# Fitting a helical minibinder to a fungal membrane protein

A surface made mostly of hydrocarbon offers few hydrogen bonds to steer a partner into place, so a binder has to recognize it largely by shape. The site here is such a surface: a helical face where glycines and alanines alternate with bulky hydrophobic side chains, with polar and charged residues at either end. It belongs to a Pleosporales protein of the family known as membrane-associated proteins in eicosanoid and glutathione metabolism.

Target sequence: MTPNYSLYSIPVYWVLALFPHAYAVQTVKNANNKKWNNANPRGLDTNAQYQKTCPTEVYARFERAEAAHKNLLENAPLFIGAVVVGNMMGLPADTMNNAAGAYLGLRVAYIFAYIGITRQKYSYLRSMIWAISTGVLFRLFWKAGNKLTAQG

Starting binder: DEMVRFILKFTASSIYFFVKEEGGEDAEEAEEEVRETFRNLQKFFEGDDDDDDYEEFQEYLLKLMKIVLN

The two are predicted to dock like this:
Amino acid sequence: MTPNYSLYSIPVYWVLALFPHAYAVQTVKNANNKKWNNANPRGLDTNAQYQKTCPTEVYARFERAEAAHKNLLENAPLFIGAVVVGNMMGLPADTMNNAAGAYLGLRVAYIFAYIGITRQKYSYLRSMIWAISTGVLFRLFWKAGNKLTAQG
Amino acid sequence: DEMVRFILKFTASSIYFFVKEEGGEDAEEAEEEVRETFRNLQKFFEGDDDDDDYEEFQEYLLKLMKIVLN
Repeated sequence: MTPNYSLYSIPVYWVLALFPHAYAVQTVKNANNKKWNNANPRGLDTNAQYQKTCPTEVYARFERAEAAHKNLLENAPLFIGAVVVGNMMGLPADTMNNAAGAYLGLRVAYIFAYIGITRQKYSYLRSMIWAISTGVLFRLFWKAGNKLTAQG
Repeated sequence: DEMVRFILKFTASSIYFFVKEEGGEDAEEAEEEVRETFRNLQKFFEGDDDDDDYEEFQEYLLKLMKIVLN
């Protein structure tokens, strides 16, 4: 009997979403004489200051890391919904563990692709990872929906 | 380039794990198709930008999406 660990993937995902932000902070601190504006970290004046004080390449990495952070938070509702709904409909533990694990792995790859994208060609890799990961979640919704429909 | 290779290996591993569990009696065939597709994707991304073939990439993506959604 395989325990169902998939609900734990939700807080793991939240923590994972923080890594791009932590990377962005560290990148700016290393380049900007260890100064970071924690009081208004997303303010327009703050980003404009970093654009002026950081080398162009460093600022570009900062922007990509913050974009990855925002993207993971934007996709959190779909992921959380899929895990909750799948477990609510009693999908098998192996199904839930594998889908949650695959999604987390795909989001790790997504973070690296987001931060590492410096060429147009690599944006296809990021889009591919996103599409596949979304498919994993849609499959959970489909299986859960089929199960709910059969009850009726 | 090491980054791209890492990303591709991690992506492939995540899909392998998913396909192995969901594949049933077709799991071995699906696993081989995933393996071959990621070999081709690695060559695609390690190639020059001037040799880009968007239709080739779309074919690989469609193969993977069919496997995942099946």

Nothing here is measured at the bench; every structure and outcome is a computed prediction.

The binder has 70 residues in three helices, and every residue mentioned with a higher number belongs to the target. Its first helix runs from the target's Y122 and F112 toward N98 and R139. The second meets the target's K121 and M128, and the third stretches from Y124 to V136. Each trial alters the best design so far and is compared with it.

## Trial 1: F6L

What F6L is predicted to do to binding is weaken it greatly. The binder's F6, in the first helix, rests against the target's F112, and with leucine there the binder can no longer be placed reliably. Leucine is hydrophobic but has no flat ring, which suggests that the aromatic pairing matters. F6 stays.

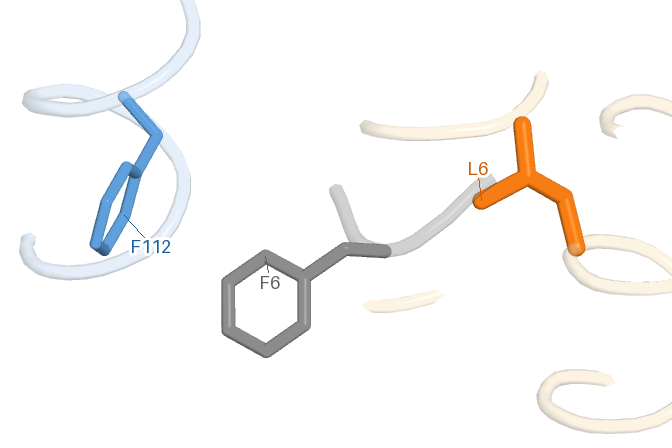
F6L overlaid on the earlier design's pose beside F112, with the old side chain gray, the new one orange and target residues blue. Throughout, dashed lines are the polar contacts of just the one model drawn; some don't hold up in repeat predictions, and the text doesn't count them.

## Trial 2: S14R and V68Y

If we introduce S14R and V68Y, we see far looser predicted binding. The binder's S14 lies against the target's G105 and L106, and V68, in the third helix, against G135 and V136. The variant has no dependable bound arrangement. Both substitutions put a large side chain opposite a glycine, where the helices probably approach closely, so either could cause crowding. Both are dropped.

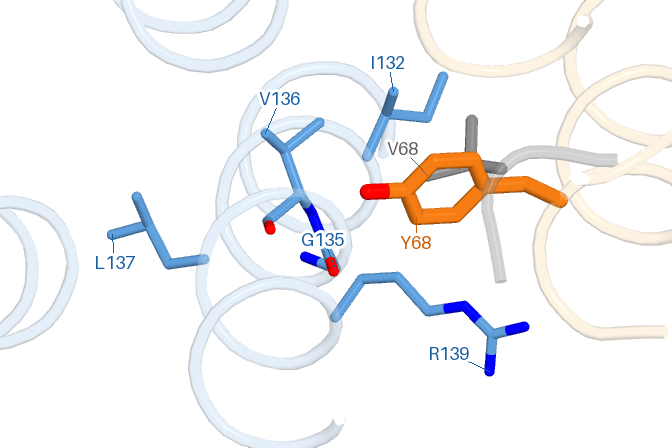
V68Y near the target's I132, G135, V136 and R139.

## Trial 3: F10L and L41Y

The predicted outcome of F10L with L41Y is a loss of binding. The binder's F10 covers the target's G105 and V108, whereas leucine touches V108 and A109. In the second helix, Y41 meets the target's M128 just as L41 does. A ring may fill the hollow over glycine better than leucine, but the bulkier tyrosine could also be responsible. Neither is kept.

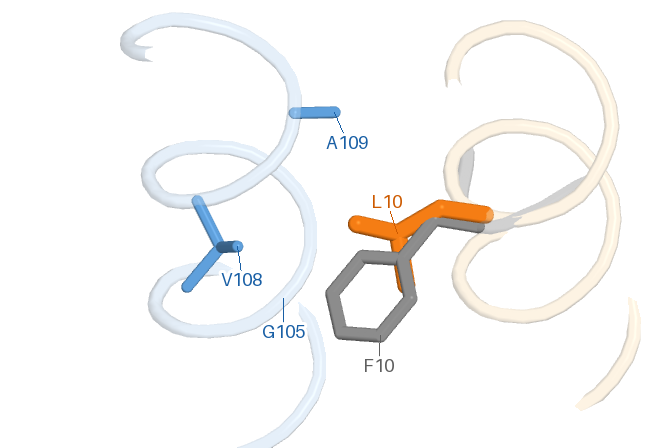
F10L with the target's G105, V108 and A109.

## Trial 4: F44K and M65I

There is reason to expect that F44K with M65I makes binding weaker. The binder's F44 leans on the target's K121 and hydrogen-bonds to it through the backbone, while M65 lies over A131 and I132. The variant's position on the target is uncertain. Lysine may repel K121, or the branched isoleucine may fit less easily than flexible methionine. Both are set aside.

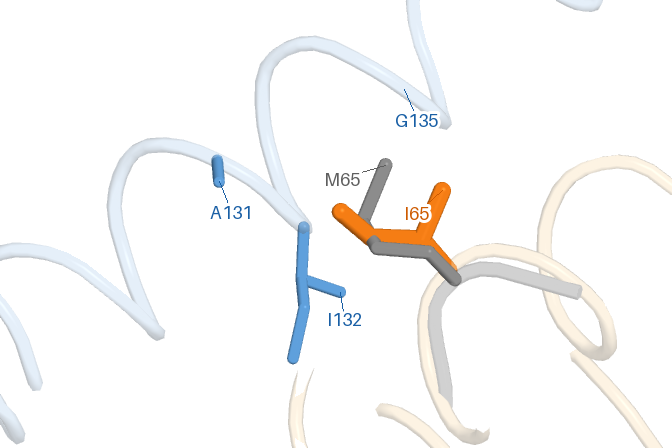
M65I with the target's A131, I132 and G135.

## Trial 5: L61A

Predicted outcome of L61A: it stabilizes the complex. The binder's L61, in the third helix, touches the target's M128. Alanine keeps that contact, and the binder's L64 now reaches M128 too. The smaller side chain plausibly lets the helix settle around the protruding methionine. This variant becomes the best design so far.

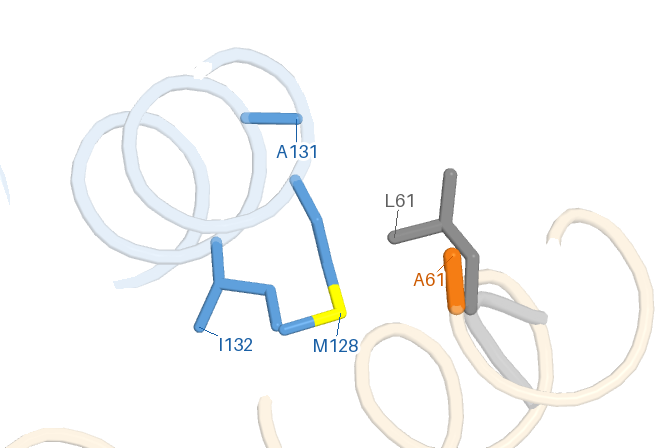
L61A with the target's M128, A131 and I132.

## Trial 6: F17P and E22D

What F17P and E22D are expected to do to binding is weaken it. Like the binder's F17, proline touches the target's N98. D22 keeps the salt bridge to the target's R139, but lacks E22's close packing there and its hydrogen bond to N98. Nearby contacts shift, with the binder's I15 trading I132 for L106. Proline may distort the first helix, and aspartate has less reach than glutamate. Neither is carried forward.

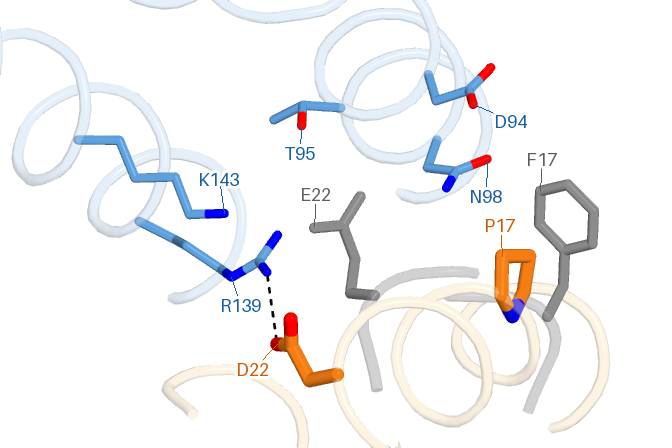
E22D and F17P near the target's T95, N98 and R139.

## Trial 7: F6V and E22D

If we introduce F6V and E22D, the prediction is looser binding. The binder's V6 loses touch with the target's F112, and D22 again retains only its salt bridge to R139. New contacts between the binder's E21 and the target's T95 do not compensate. The result fits a need for a ring at position 6, though E22D may share the cost. Both are dropped.

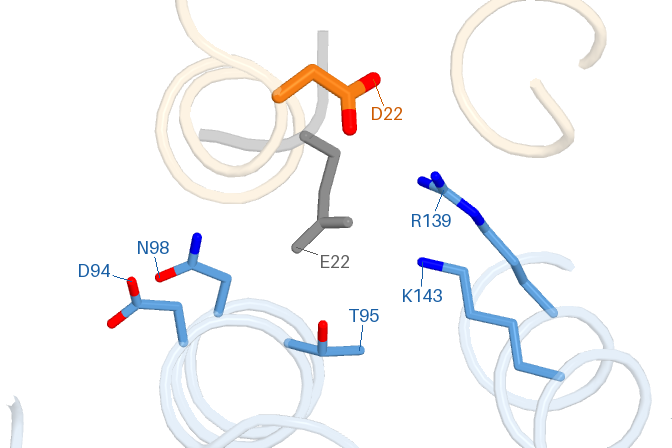
E22D near the target's T95, N98, R139 and K143.

## Trial 8: F17M and F38A

The computed outcome of F17M with F38A is no real change in binding. The binder's M17 keeps the contact with the target's N98 and adds G101, while A38 gives up F38's contact with M128. In the first helix, T11 and S14 gain contacts while E22 packs less closely against R139. Either both rings are dispensable or a gain offsets a loss. The best design so far is unchanged.

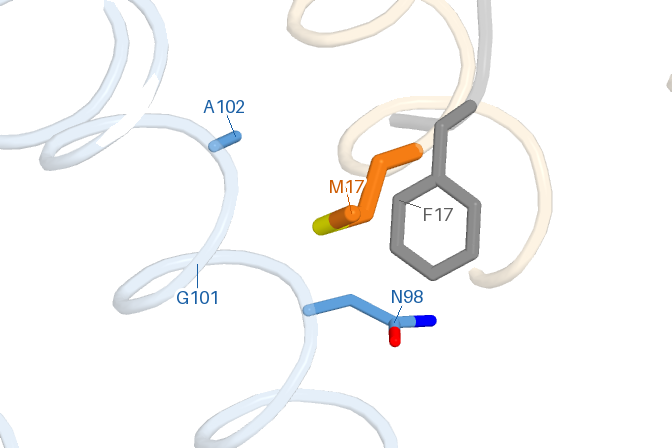
F17M with the target's N98, G101 and A102.

## Trial 9: F6L and E21D

There is reason to expect that F6L with E21D makes binding much weaker. The binder's F6 meets the target's F112 and its E21 meets N98, but the variant finds no reliable placement. F6L behaves the same way alone, so this says little about aspartate at position 21. Neither is kept.

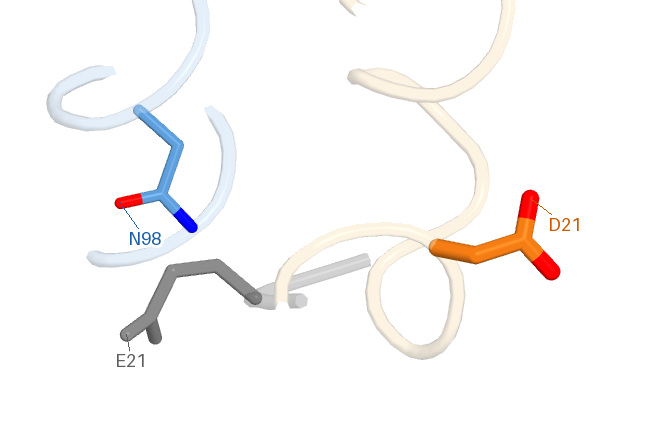
E21D overlaid on the earlier design's pose beside the target's N98.

## Trial 10: I7F

Predicted outcome of I7F: it strongly destabilizes the complex. The binder's I7 sits among the target's F112, A113, I117 and L125. Phenylalanine touches the same residues, but elsewhere in the first helix M3 loses F112, L8 loses L125 and F17 loses N98. The ring seems too large for this pocket and probably props the helix away. I7 stays.

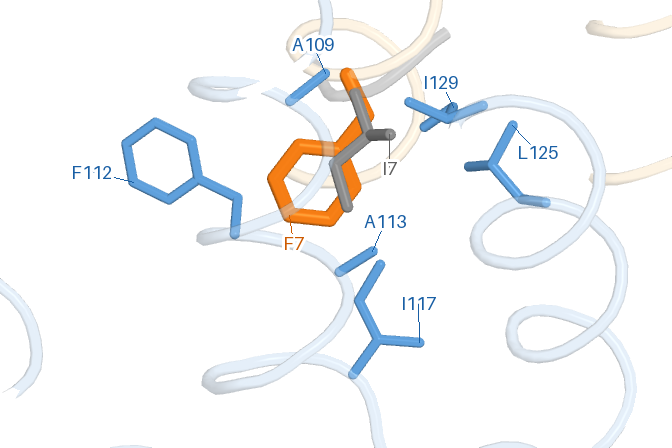
I7F among the target's F112, A113, I117 and L125.

## Trial 11: E21A and F44Y

What E21A and F44Y are predicted to do to binding is strengthen it. The binder's A21 still touches the target's N98, and Y44 keeps both the packing and the backbone hydrogen bond with K121. These unchanged contacts do not explain the gain. Alanine favors helices and tyrosine suits a partly exposed edge, but neither can be credited separately. Both enter the best design so far.

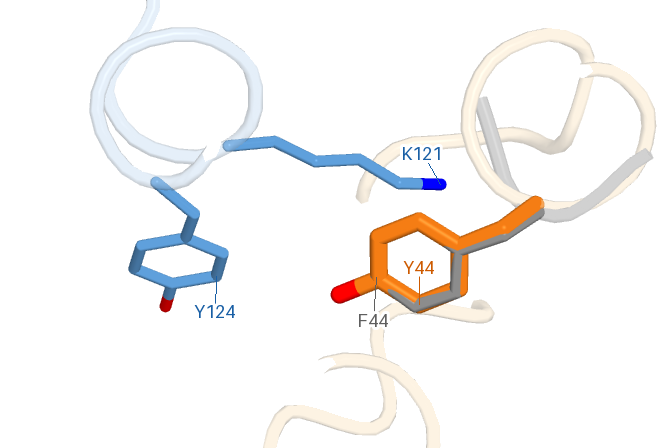
F44Y with the target's K121 and Y124.

## Trial 12: I7L and V68L

If we introduce I7L and V68L, we see far looser modelled binding. The binder's I7 fills the pocket by the target's F112 and L125, and V68 now rests on I132 and V136. With leucine at both, no convincing complex forms. Each substitution removes branching next to the backbone, so shape may matter as much as hydrophobicity at one or both sites. Both are dropped.

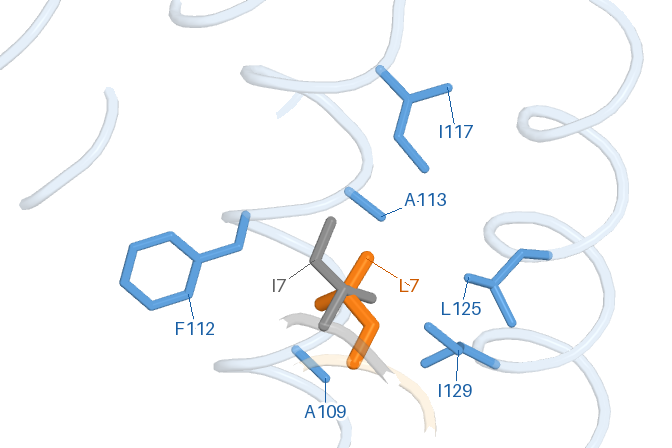
I7L among the target's F112, A113, I117 and L125.

## Trial 13: Y54K and F57M

The predicted outcome of Y54K with F57M is a large loss of binding. In the third helix, K54 touches the target's Y124 as Y54 does, and M57 keeps F57's contacts with Y124 and M128 but loses L125. Farther away, the binder's F10 leaves A109 and V68 leaves I132, while M65 gains G135. Removing both rings beside Y124 may let the binder shift. Neither is kept.

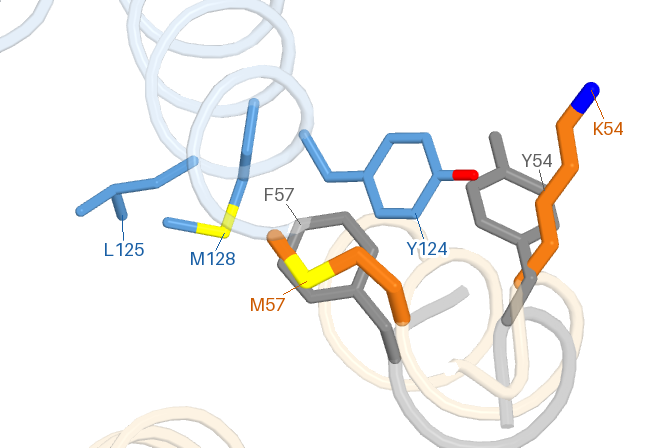
F57M and Y54K with the target's Y124, L125 and M128.

## Trial 14: F57M

There is reason to expect that F57M alone makes binding weaker, though less severely than with Y54K. The binder's M57 again misses the target's L125. Its D48 also loses a backbone hydrogen bond to K121, and V68 loses I132. A broad, rigid ring probably braces this part of the interface better than a flexible chain. F57 stays.

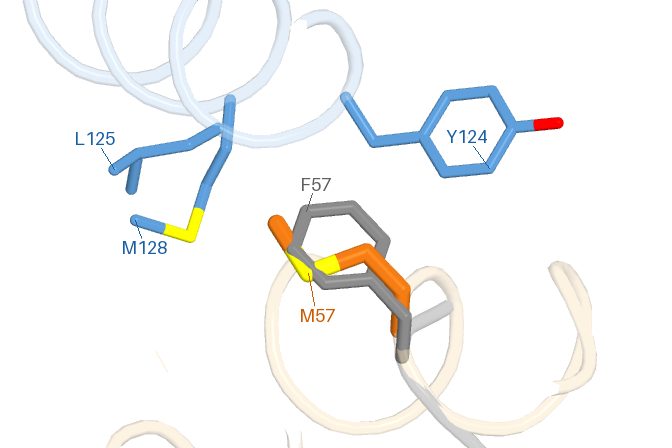
F57M with the target's Y124, L125 and M128.

## Trial 15: F17L

Predicted outcome of F17L: the complex stays about as stable. The binder's L17 keeps the contact with the target's N98, adds a backbone hydrogen bond to it and reaches G101. S14 gains A102, V68 gains G135 and E22 forms a salt bridge with K143. However, the binder's F18 loses N98 and A102, and F10 loses A109. The gains and losses appear to cancel, and the substitution is not adopted here.

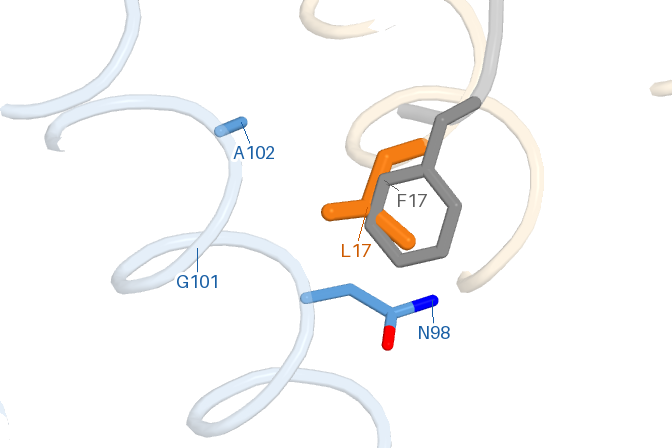
F17L with the target's N98, G101 and A102.

## Trial 16: F17L and Y54K

What F17L and Y54K are expected to do to binding is leave it much as it is. Contacts shift as they do with F17L alone, and the binder's K54 still touches the target's Y124, presumably through its hydrocarbon stem. Set beside trial 13, this suggests that the ring at position 54 can be spared while F57 is present. The best design so far stands.

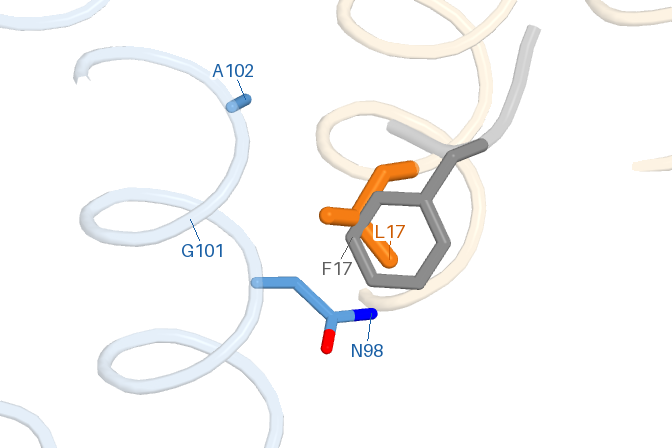
F17L, from the variant with Y54K, beside the target's N98, G101 and A102.

## Trial 17: E2P and F17L

If we introduce E2P and F17L, we see tighter predicted binding. Neither glutamate nor proline at binder position 2 holds a lasting contact with the target. L17 engages the target's N98 and G101 with much the same rearrangement as before, although the binder's F10 keeps A109 and E22 loses its hydrogen bond to N98.

Since F17L alone makes little difference, the gain appears to need E2P, at least in this pairing. Proline is well suited to the start of a helix and may steady it. Both substitutions are carried forward.

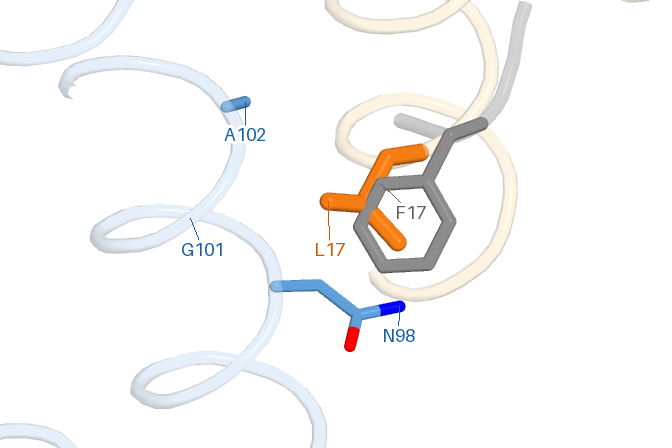
F17L, from the variant with E2P, beside the target's N98, G101 and A102.

## Trial 18: F18V and D49N

The predicted outcome of F18V with D49N is a loss of binding. The binder's F18 spans the target's A99, V136 and R139, and valine no longer reaches A99. In the loop after the second helix, neutral N49 loses D49's salt bridge and packing with the target's R119. The binder's F38 also leaves M128, while V68 gains a backbone hydrogen bond to R139. Either substitution could account for the decline, and both are dropped.

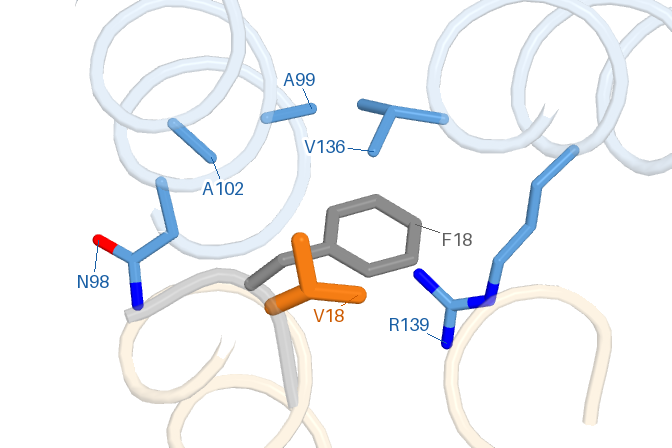
F18V with the target's A99, V136 and R139.

## Trial 19: L41A

There is reason to expect that L41A makes binding much weaker. The binder's L41 presses against the target's M128, and alanine falls short of it, probably leaving a gap. Position 61 faces the same methionine, but there alanine stays in contact. L41 is retained.

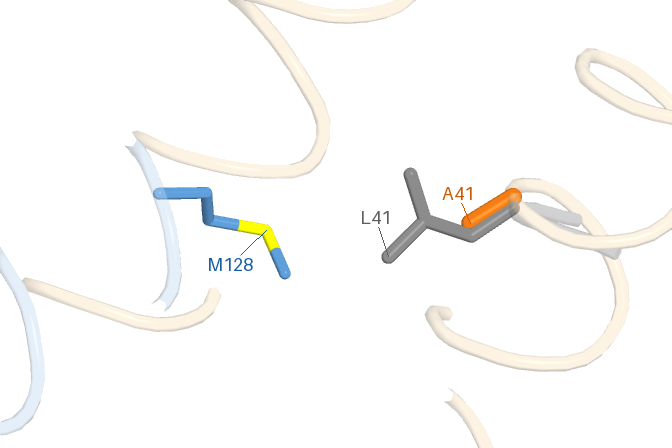
L41A beside the target's M128.

## The resulting design

The best design overall comes from trial 17 and carries E2P, F17L, E21A, F44Y and L61A. Its predicted binding is far better than that of the starting binder, and its interface is modelled with confidence.

Final binder: DPMVRFILKFTASSIYLFVKAEGGEDAEEAEEEVRETFRNLQKYFEGDDDDDDYEEFQEYALKLMKIVLN

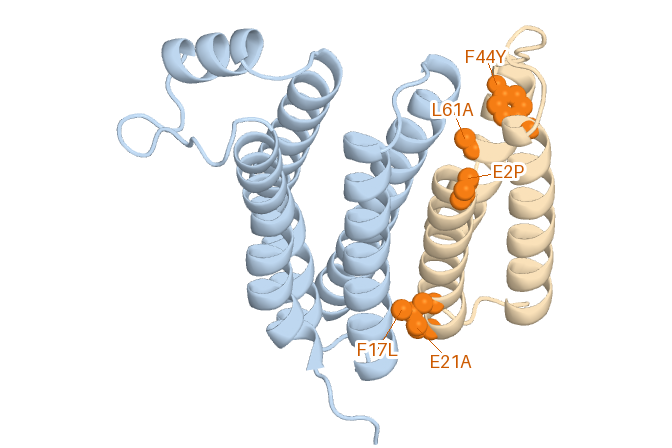
The whole final complex, with the target pale blue, the binder pale orange and side chains that differ from the start as orange spheres.

## What this target wants from a binder

The predictions favor hydrophobic side chains sized to each spot. Single substitutions give the clearest guidance: phenylalanine at binder position 6 against the target's F112, isoleucine at 7 in the adjoining pocket, and phenylalanine at 57 against Y124 and M128. Around the target's M128, they favor leucine at 41 but alanine at 61. Avoid removing the rings at 6 and 57, crowding the pocket at 7 or shortening the side chain at 41.

Paired substitutions give more tentative support to the binder's F10, F18 and M65, and to the compact S14 and V68 opposite the target's glycines. At the charged ends, the predictions lean toward keeping the binder's E22 by R139 and K143, D49 by R119, and a ring rather than a positive charge at 44 beside K121.

Binder positions 17 and 54 appear more forgiving, although proline at 17 and the loss of both rings at 54 and 57 are best avoided. The computed gains also favor A21 together with Y44, and P2 together with L17, so even a residue that does not touch the target can matter.